# Fitting a nanobody to a SnoaL-like domain

A surface that interleaves acidic and greasy side chains poses a chemical problem: a binder must cover the nonpolar parts while leaving each carboxylate either a partner or access to water. The target here, a SnoaL-like domain-containing protein, presents such a site. Every structure and every effect on binding below comes from computation, not experiment.

Target sequence: MDDLTLPAAIAAFITATNAADSDQFVAQFTPDAVLDDWGTTYNGPTEIAKWNQTDNIGKQSHFELEDFTQDNAMTWTVQLNVTGNGFNGTSPFRMTIKDDLLVRVEILPD

Starting nanobody: QVQLQESGGGLVQAGGSLRLSCAASGITISSANMAWYRQTPGKQRERIAIILRDGSTRYVDSVKGRFTISRDDAKNTMYLQMNSLIPEDTAVYYCNLKDLLSDEASQFWGRGTQVTVSS

Predicted starting complex, target first:
Amino acid sequence: MDDLTLPAAIAAFITATNAADSDQFVAQFTPDAVLDDWGTTYNGPTEIAKWNQTDNIGKQSHFELEDFTQDNAMTWTVQLNVTGNGFNGTSPFRMTIKDDLLVRVEILPD
Amino acid sequence: QVQLQESGGGLVQAGGSLRLSCAASGITISSANMAWYRQTPGKQRERIAIILRDGSTRYVDSVKGRFTISRDDAKNTMYLQMNSLIPEDTAVYYCNLKDLLSDEASQFWGRGTQVTVSS
């Protein structure tokens, strides 16, 4: 069993949200990245920035990291407890990393 | 460098008790979540007890009431008190530490300690 360190882009996804730093948040995504929020997709940084404004930082979301696993070479599942003025609760976020950036973030139901 | 060292494993008769220790070095456990896992040959490692950084604990049903996880922040050591042991508890027991508050969130594993419960 190998020790693991959370990829920097995933850590920054969390810390940028908690710091309400929308520029840092969007910077973690590739130009062709997809964010999938319970089946609703946001394609590319412009749409992801809009989601961030309506559903994430704009709702004053705060993430507490509760667990993480590496599913394969590129894919990580991160258990986040979310609080704020929008969604509150714990959800798995499945994240795909390429070249130290996020190419896909899937917010999954419990 | 972070190291986790388990101790306290061994051979014990059914109905007996063991106390496992996990001493951590290179990291302070008070800000971490820590857990005990166990593994039998051919099966996936399973988490059986967890203690969160706020001190709250959770157990799987098969050990609840018999096992107690605890930690001593001053000794930088986590424990697993194992009572009323049964042969099903035979496994390698692993210490796990999840440092989830640092800028480089990480998890670490011990090498494991064998527990064997004879009938």

Residues are numbered sequentially along each chain, not by an antibody scheme. In the starting model, the nanobody's third binding loop, CDR3, forms backbone hydrogen bonds from Ala105 to target Leu6 and from Gln107 to target Leu4. Binder Arg53 and Lys98 form salt bridges with target Glu64 and Asp67, respectively. Each mutant carries one swap in the binder and is compared with the working design, meaning the best so far.

## Phe108Leu

Problem: Phe108, in CDR3, rests against target Asp3. Rate Phe108Leu as positive, negative or null for predicted affinity.

Solution: Negative, most likely. The mutant cannot be placed reliably on the target, so its contacts are unknown. Leucine is still hydrophobic, which suggests that the ring's size or flat shape matters here.

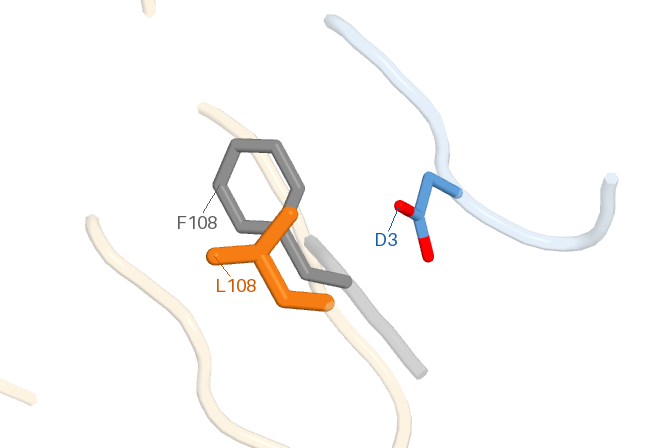
Phe108Leu beside target Asp3, with the old side chain gray, the new one orange and the target blue. Only one of the repeated predictions is pictured each time, with dashes for its possible hydrogen bonds; the text goes by what most predictions agree on, which may be fewer bonds.

## Asn33Pro

Problem: Asn33, in CDR1, only grazes target Glu66. Does the Asn33Pro mutant retain, exceed or fall short of the working design's predicted binding?

Solution: It falls short, and no dependable complex emerges. So light a contact hardly explains the loss. Proline removes a backbone NH and restricts the chain, so it may disturb the nanobody's local structure.

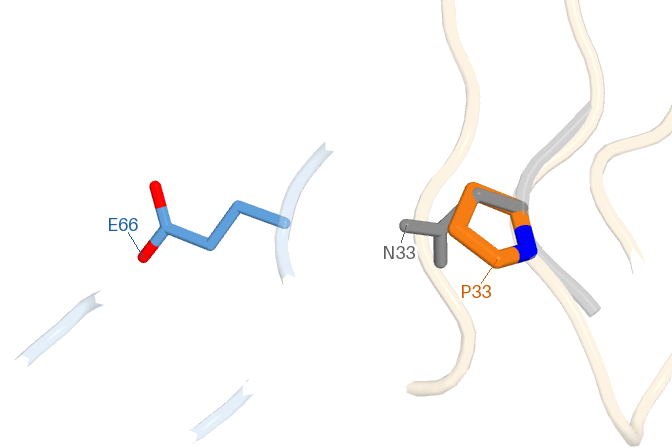
Asn33Pro laid onto the earlier design's pose, near target Glu66.

## Leu100Lys

Problem: Leu100, in CDR3, lies against the target strand at Leu65, Glu66 and Phe68. Is Leu100Lys expected to make the binder stick better?

Solution: No, predicted binding is worse, and the binding mode becomes uncertain. Although lysine could in principle pair with nearby acids, target Leu65 and Phe68 probably favor a compact, nonpolar neighbor.

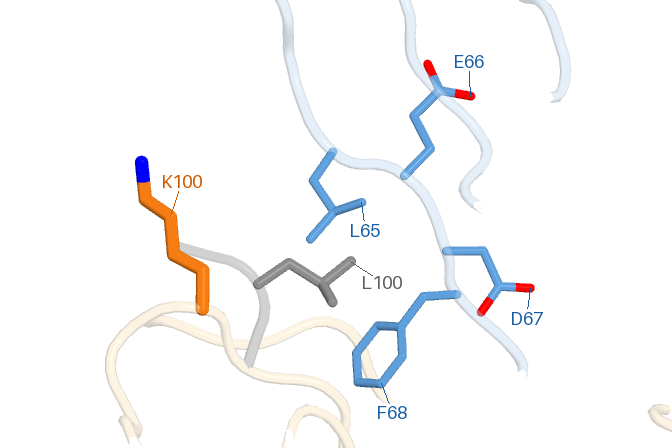
Leu100Lys laid onto the earlier design's pose, with target Leu65, Glu66, Asp67 and Phe68.

## Ser106Gly

Problem: Ser106, in CDR3, hydrogen-bonds to target Thr5. Is the nanobody predicted to be a worse binder after Ser106Gly?

Solution: Yes, it is predicted to bind worse, with no trustworthy placement. Glycine removes the side chain and frees the backbone, which may unsettle the stretch that pairs with the target's main chain.

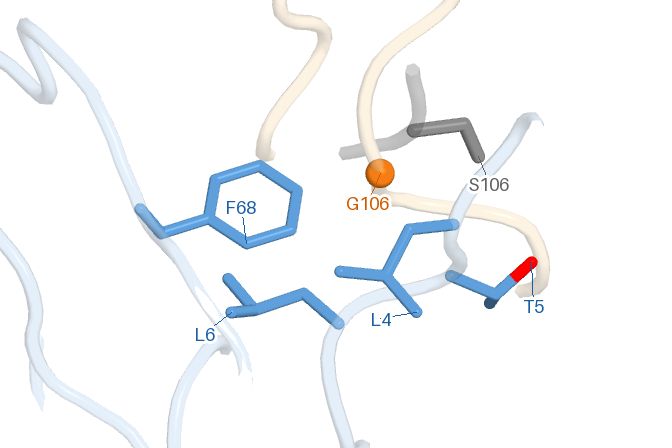
Ser106Gly with target Leu4, Thr5, Leu6 and Phe68.

## Ser106Asp

Problem: Ser106Asp puts a carboxylate in place of the hydroxyl that bonds to target Thr5. Is its computed effect on affinity positive, negative or null?

Solution: Negative, most likely, and the model leaves the contacts unresolved. Aspartate may fit this stretch less well than serine does, and it adds negative charge near an already acidic target segment.

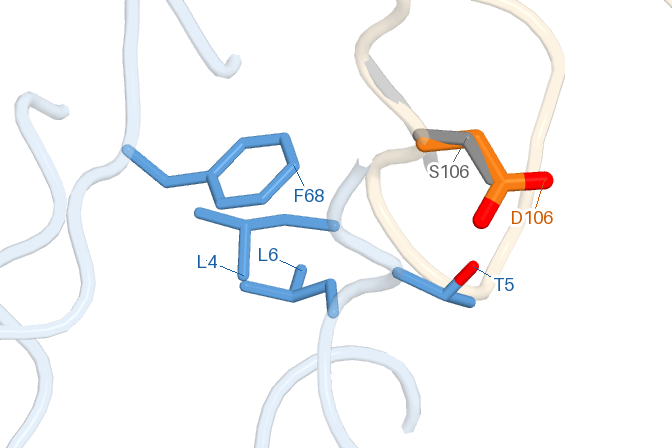
Ser106Asp laid onto the earlier design's pose, with target Leu4, Thr5, Leu6 and Phe68.

## Ser106Thr

Problem: Ser106Thr keeps a hydroxyl at the position that bonds to target Thr5 and adds a methyl group. Determine whether the mutant retains, exceeds or falls short of the working design's modelled binding.

Solution: It falls short, again without a reliable complex. A hydroxyl alone is evidently not enough. Together, the three swaps suggest that serine suits the local loop shape, which branching, charge or extra flexibility can each upset.

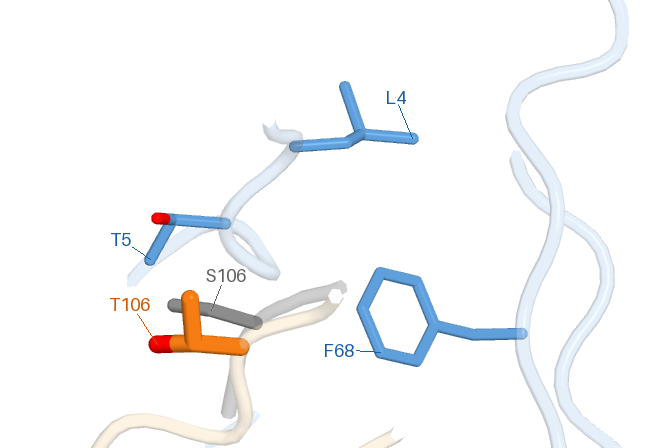
Ser106Thr with target Leu4, Thr5 and Phe68.

## Leu100Arg

Problem: Leu100Arg places a long, cationic side chain where leucine meets target Leu65, Glu66 and Phe68. Does it improve predicted binding?

Solution: No, it makes predicted binding worse. No clear docking emerges, so there is no evidence of a new salt bridge. As with lysine, charge seems a poor trade for leucine's nonpolar fit.

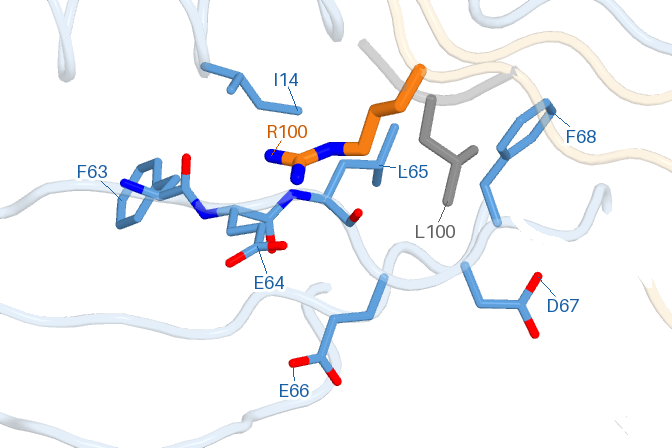
Leu100Arg laid onto the earlier design's pose, with target Ile14 and Phe63 through Phe68.

## Phe108Val

Problem: Phe108Val replaces the ring lying against target Asp3 with a small, branched side chain. Is the mutant expected to bind worse than the working design?

Solution: Yes, its computed binding is worse and its position on the target is uncertain. Neither aliphatic replacement stands in for phenylalanine, perhaps because the broad ring both covers target Asp3 and supports the base of CDR3.

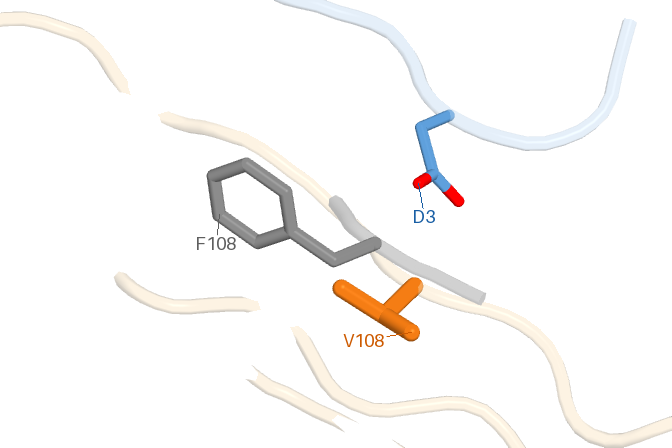
Phe108Val beside target Asp3.

## Leu100Ser

Problem: Leu100Ser leaves a small, neutral, polar side chain where leucine contacts target Leu65, Glu66 and Phe68. Rate it as positive, negative or null for modelled affinity.

Solution: Negative, most likely, with no convincing bound arrangement. Since serine is uncharged, the likely common cause at this position is the loss of leucine's well-fitted hydrophobic surface.

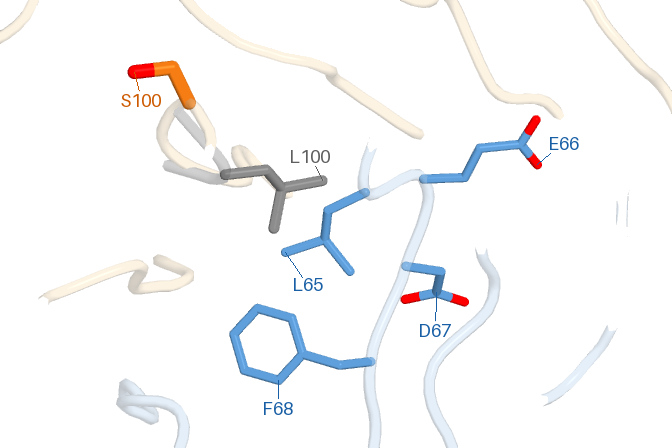
Leu100Ser with target Leu65, Glu66, Asp67 and Phe68.

## Ser102Ile

Problem: Ser102, in CDR3, has no consistent contact with the target. Does Ser102Ile retain, exceed or fall short of the predicted binding of the working design, still the starting nanobody?

Solution: It exceeds it by a wide margin in the prediction, and the mutant becomes the working design. Ile102 nestles against Ala11, Ile14 and Thr15 on the target helix, probably burying nonpolar surface that serine cannot cover.

Other contacts shift too. Binder Arg53 gains a hydrogen bond to the backbone of target Leu65. Binder Lys98 now leans on target Phe68 and bonds to its backbone, giving up its packing against target Asp67 but keeping the salt bridge. The hydrogen bonds from binder Ser106 to target Thr5 and from binder Gln107 to the target Phe68 backbone disappear, so neither seems indispensable.

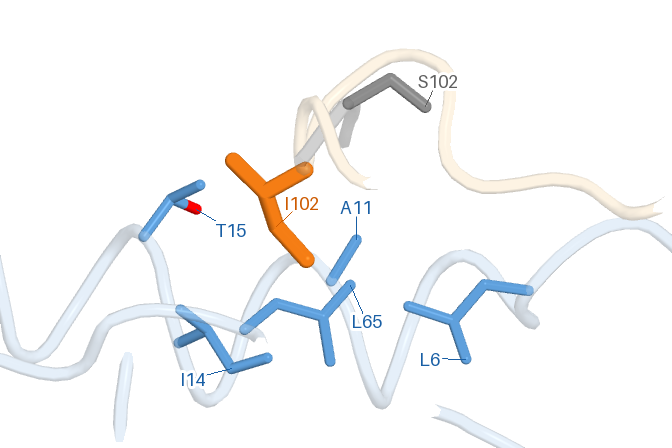
Ser102Ile, with the old binder laid onto the new pose, beside target Leu6, Ala11, Ile14, Thr15 and Leu65.

## Met34Val

Problem: Met34, in CDR1, makes no lasting contact with the target. With Ile102 in place, is Met34Val expected to make the binder stick better?

Solution: No, predicted binding is far worse. Val34 also stays off the target, yet binder Lys98 loses both its packing and its hydrogen bond with target Phe68. This position usually faces a nanobody's core, so a shorter, branched residue may shift the support beneath CDR3.

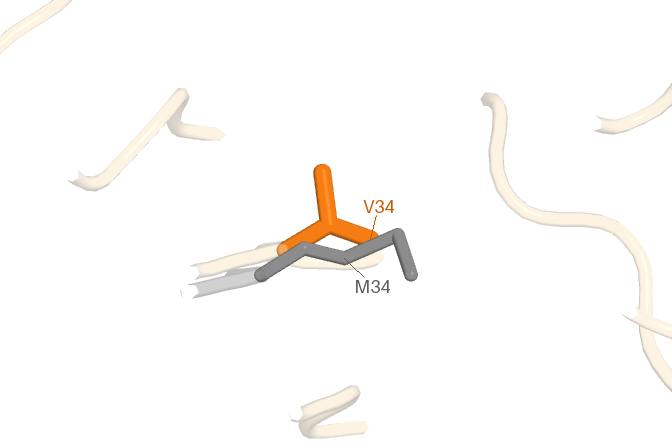
Met34Val, with no target residue close enough to be drawn.

## Leu100Tyr

Problem: Leu100Tyr offers an aromatic ring where leucine touches target Leu65, Glu66 and Phe68. Is this mutant a worse binder than the working design in the model?

Solution: Yes, it is predicted to bind far worse, and no credible complex forms. Tyrosine has ample nonpolar surface but is larger, stiffer and hydroxyl-tipped. All four swaps here point to a need for leucine's size and shape as well as its hydrophobicity.

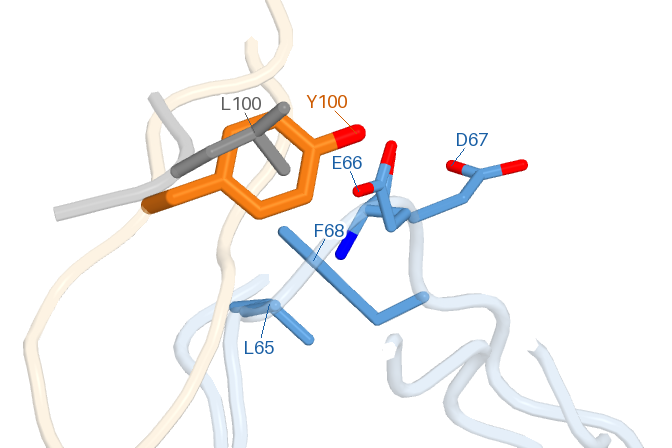
Leu100Tyr laid onto the earlier design's pose, with target Leu65, Glu66, Asp67 and Phe68.

## Leu52Lys

Problem: Leu52 sits in CDR2 beside binder Arg53 and has no regular target partner. Rate Leu52Lys as positive, negative or null for predicted affinity.

Solution: Positive, most likely, and Lys52 joins Ile102 in the working design. The lysine finds no regular partner either, so contacts do not explain the gain. Longer-range attraction to the acidic target is one possibility.

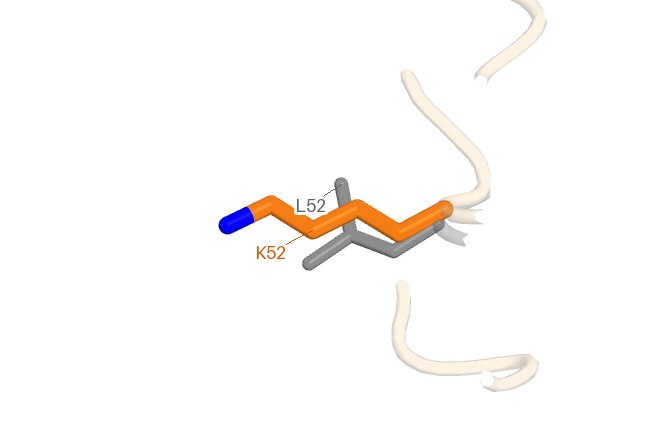
Leu52Lys, with no target residue near enough to show.

## Ala105Met

Problem: Ala105, in CDR3, touches target Leu6 and shares a backbone hydrogen bond with it. Determine whether Ala105Met retains, exceeds or falls short of the working design's computed binding.

Solution: It falls far short, and its contacts cannot be assigned reliably. Backbone pairing holds the chains close here, so methionine's longer side chain may have nowhere to go without prying them apart.

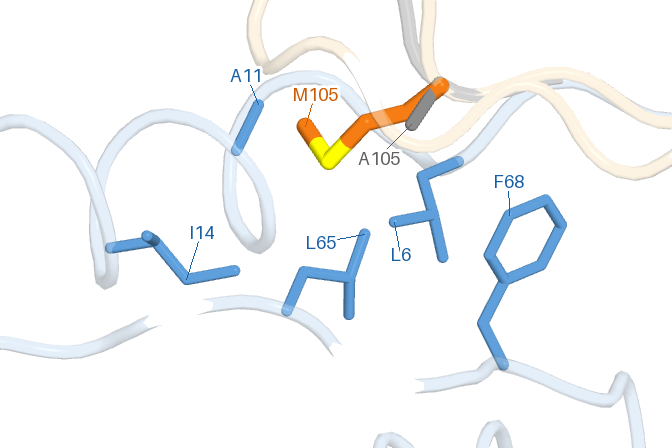
Ala105Met with target Leu6, Ala11, Ile14, Leu65 and Phe68.

## Asp99Asn

Problem: Asp99, in CDR3, just brushes target Phe68. Does Asp99Asn make the binder stick better in the model?

Solution: Yes, it improves predicted binding, and the working design now carries Asn99 along with Lys52 and Ile102. Asn99 makes the same glancing contact, which leaves the gain unexplained by packing. Removing a negative charge at nearly constant size plausibly eases repulsion from the target's acidic strand.

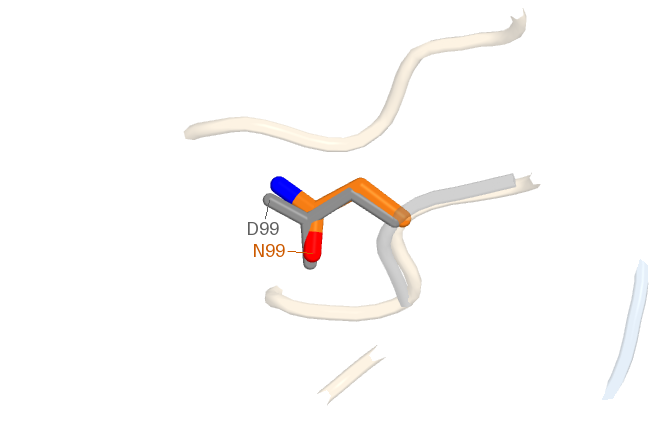
Asp99Asn, with no target residue close enough to be drawn.

## Ala105Phe

Problem: Ala105Phe adds a phenyl ring to the methyl group that meets target Leu6. Is the mutant predicted to bind worse than the working design?

Solution: Yes, far worse, and the model finds no dependable placement. Both a flexible and a rigid large hydrophobe fare badly here, which suggests that space is the limit despite the nonpolar surroundings.

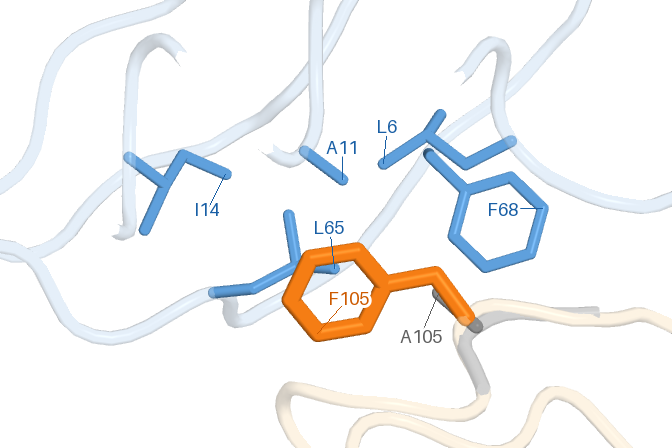
Ala105Phe with target Leu6, Ala11, Ile14, Leu65 and Phe68.

## What the target asks of a binder

The best design overall carries Leu52Lys, Asp99Asn and Ser102Ile. It is predicted to bind far better than the starting nanobody, and its interface is modelled with confidence.

Final nanobody: QVQLQESGGGLVQAGGSLRLSCAASGITISSANMAWYRQTPGKQRERIAIIKRDGSTRYVDSVKGRFTISRDDAKNTMYLQMNSLIPEDTAVYYCNLKNLLIDEASQFWGRGTQVTVSS

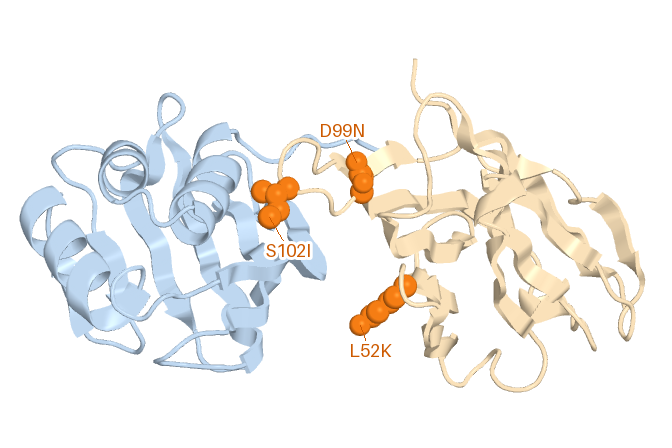
The final complex, with the target pale blue, the binder pale orange and the side chains that differ from the start as orange spheres.

The predictions favor a CDR3 with two aliphatic anchors: Leu100 against target Leu65, Glu66 and Phe68, and Ile102 against target Ala11, Ile14 and Thr15. Beside them, a small Ala105 and Gln107 pair with the backbone of target Leu6 and Leu4, while aromatic Phe108 covers target Asp3.

Binder Arg53 and Lys98 meet target Glu64 and Asp67 with positive charge and also bond to the strand's backbone. Framework Arg45, Tyr94 and Trp109 gather around target Met1, and Trp109 hydrogen-bonds with target Asp2 and Asp3. These roles, like that of Gln107, rest on the modelled structure alone, since no swap tests them. Outside the close contacts, the predictions favor a less negative binder, with lysine at 52 and asparagine at 99.

They disfavor charged, small polar or bulky aromatic replacements for binder Leu100, large side chains at 105, smaller aliphatic ones at 108, proline at 33 and valine at 34. Serine is preferred at 106, at least in the starting design. Overall, the predictions favor closely sized hydrophobic side chains on the target's nonpolar patches, room for the backbones to pair, and positive or neutral groups around its acids.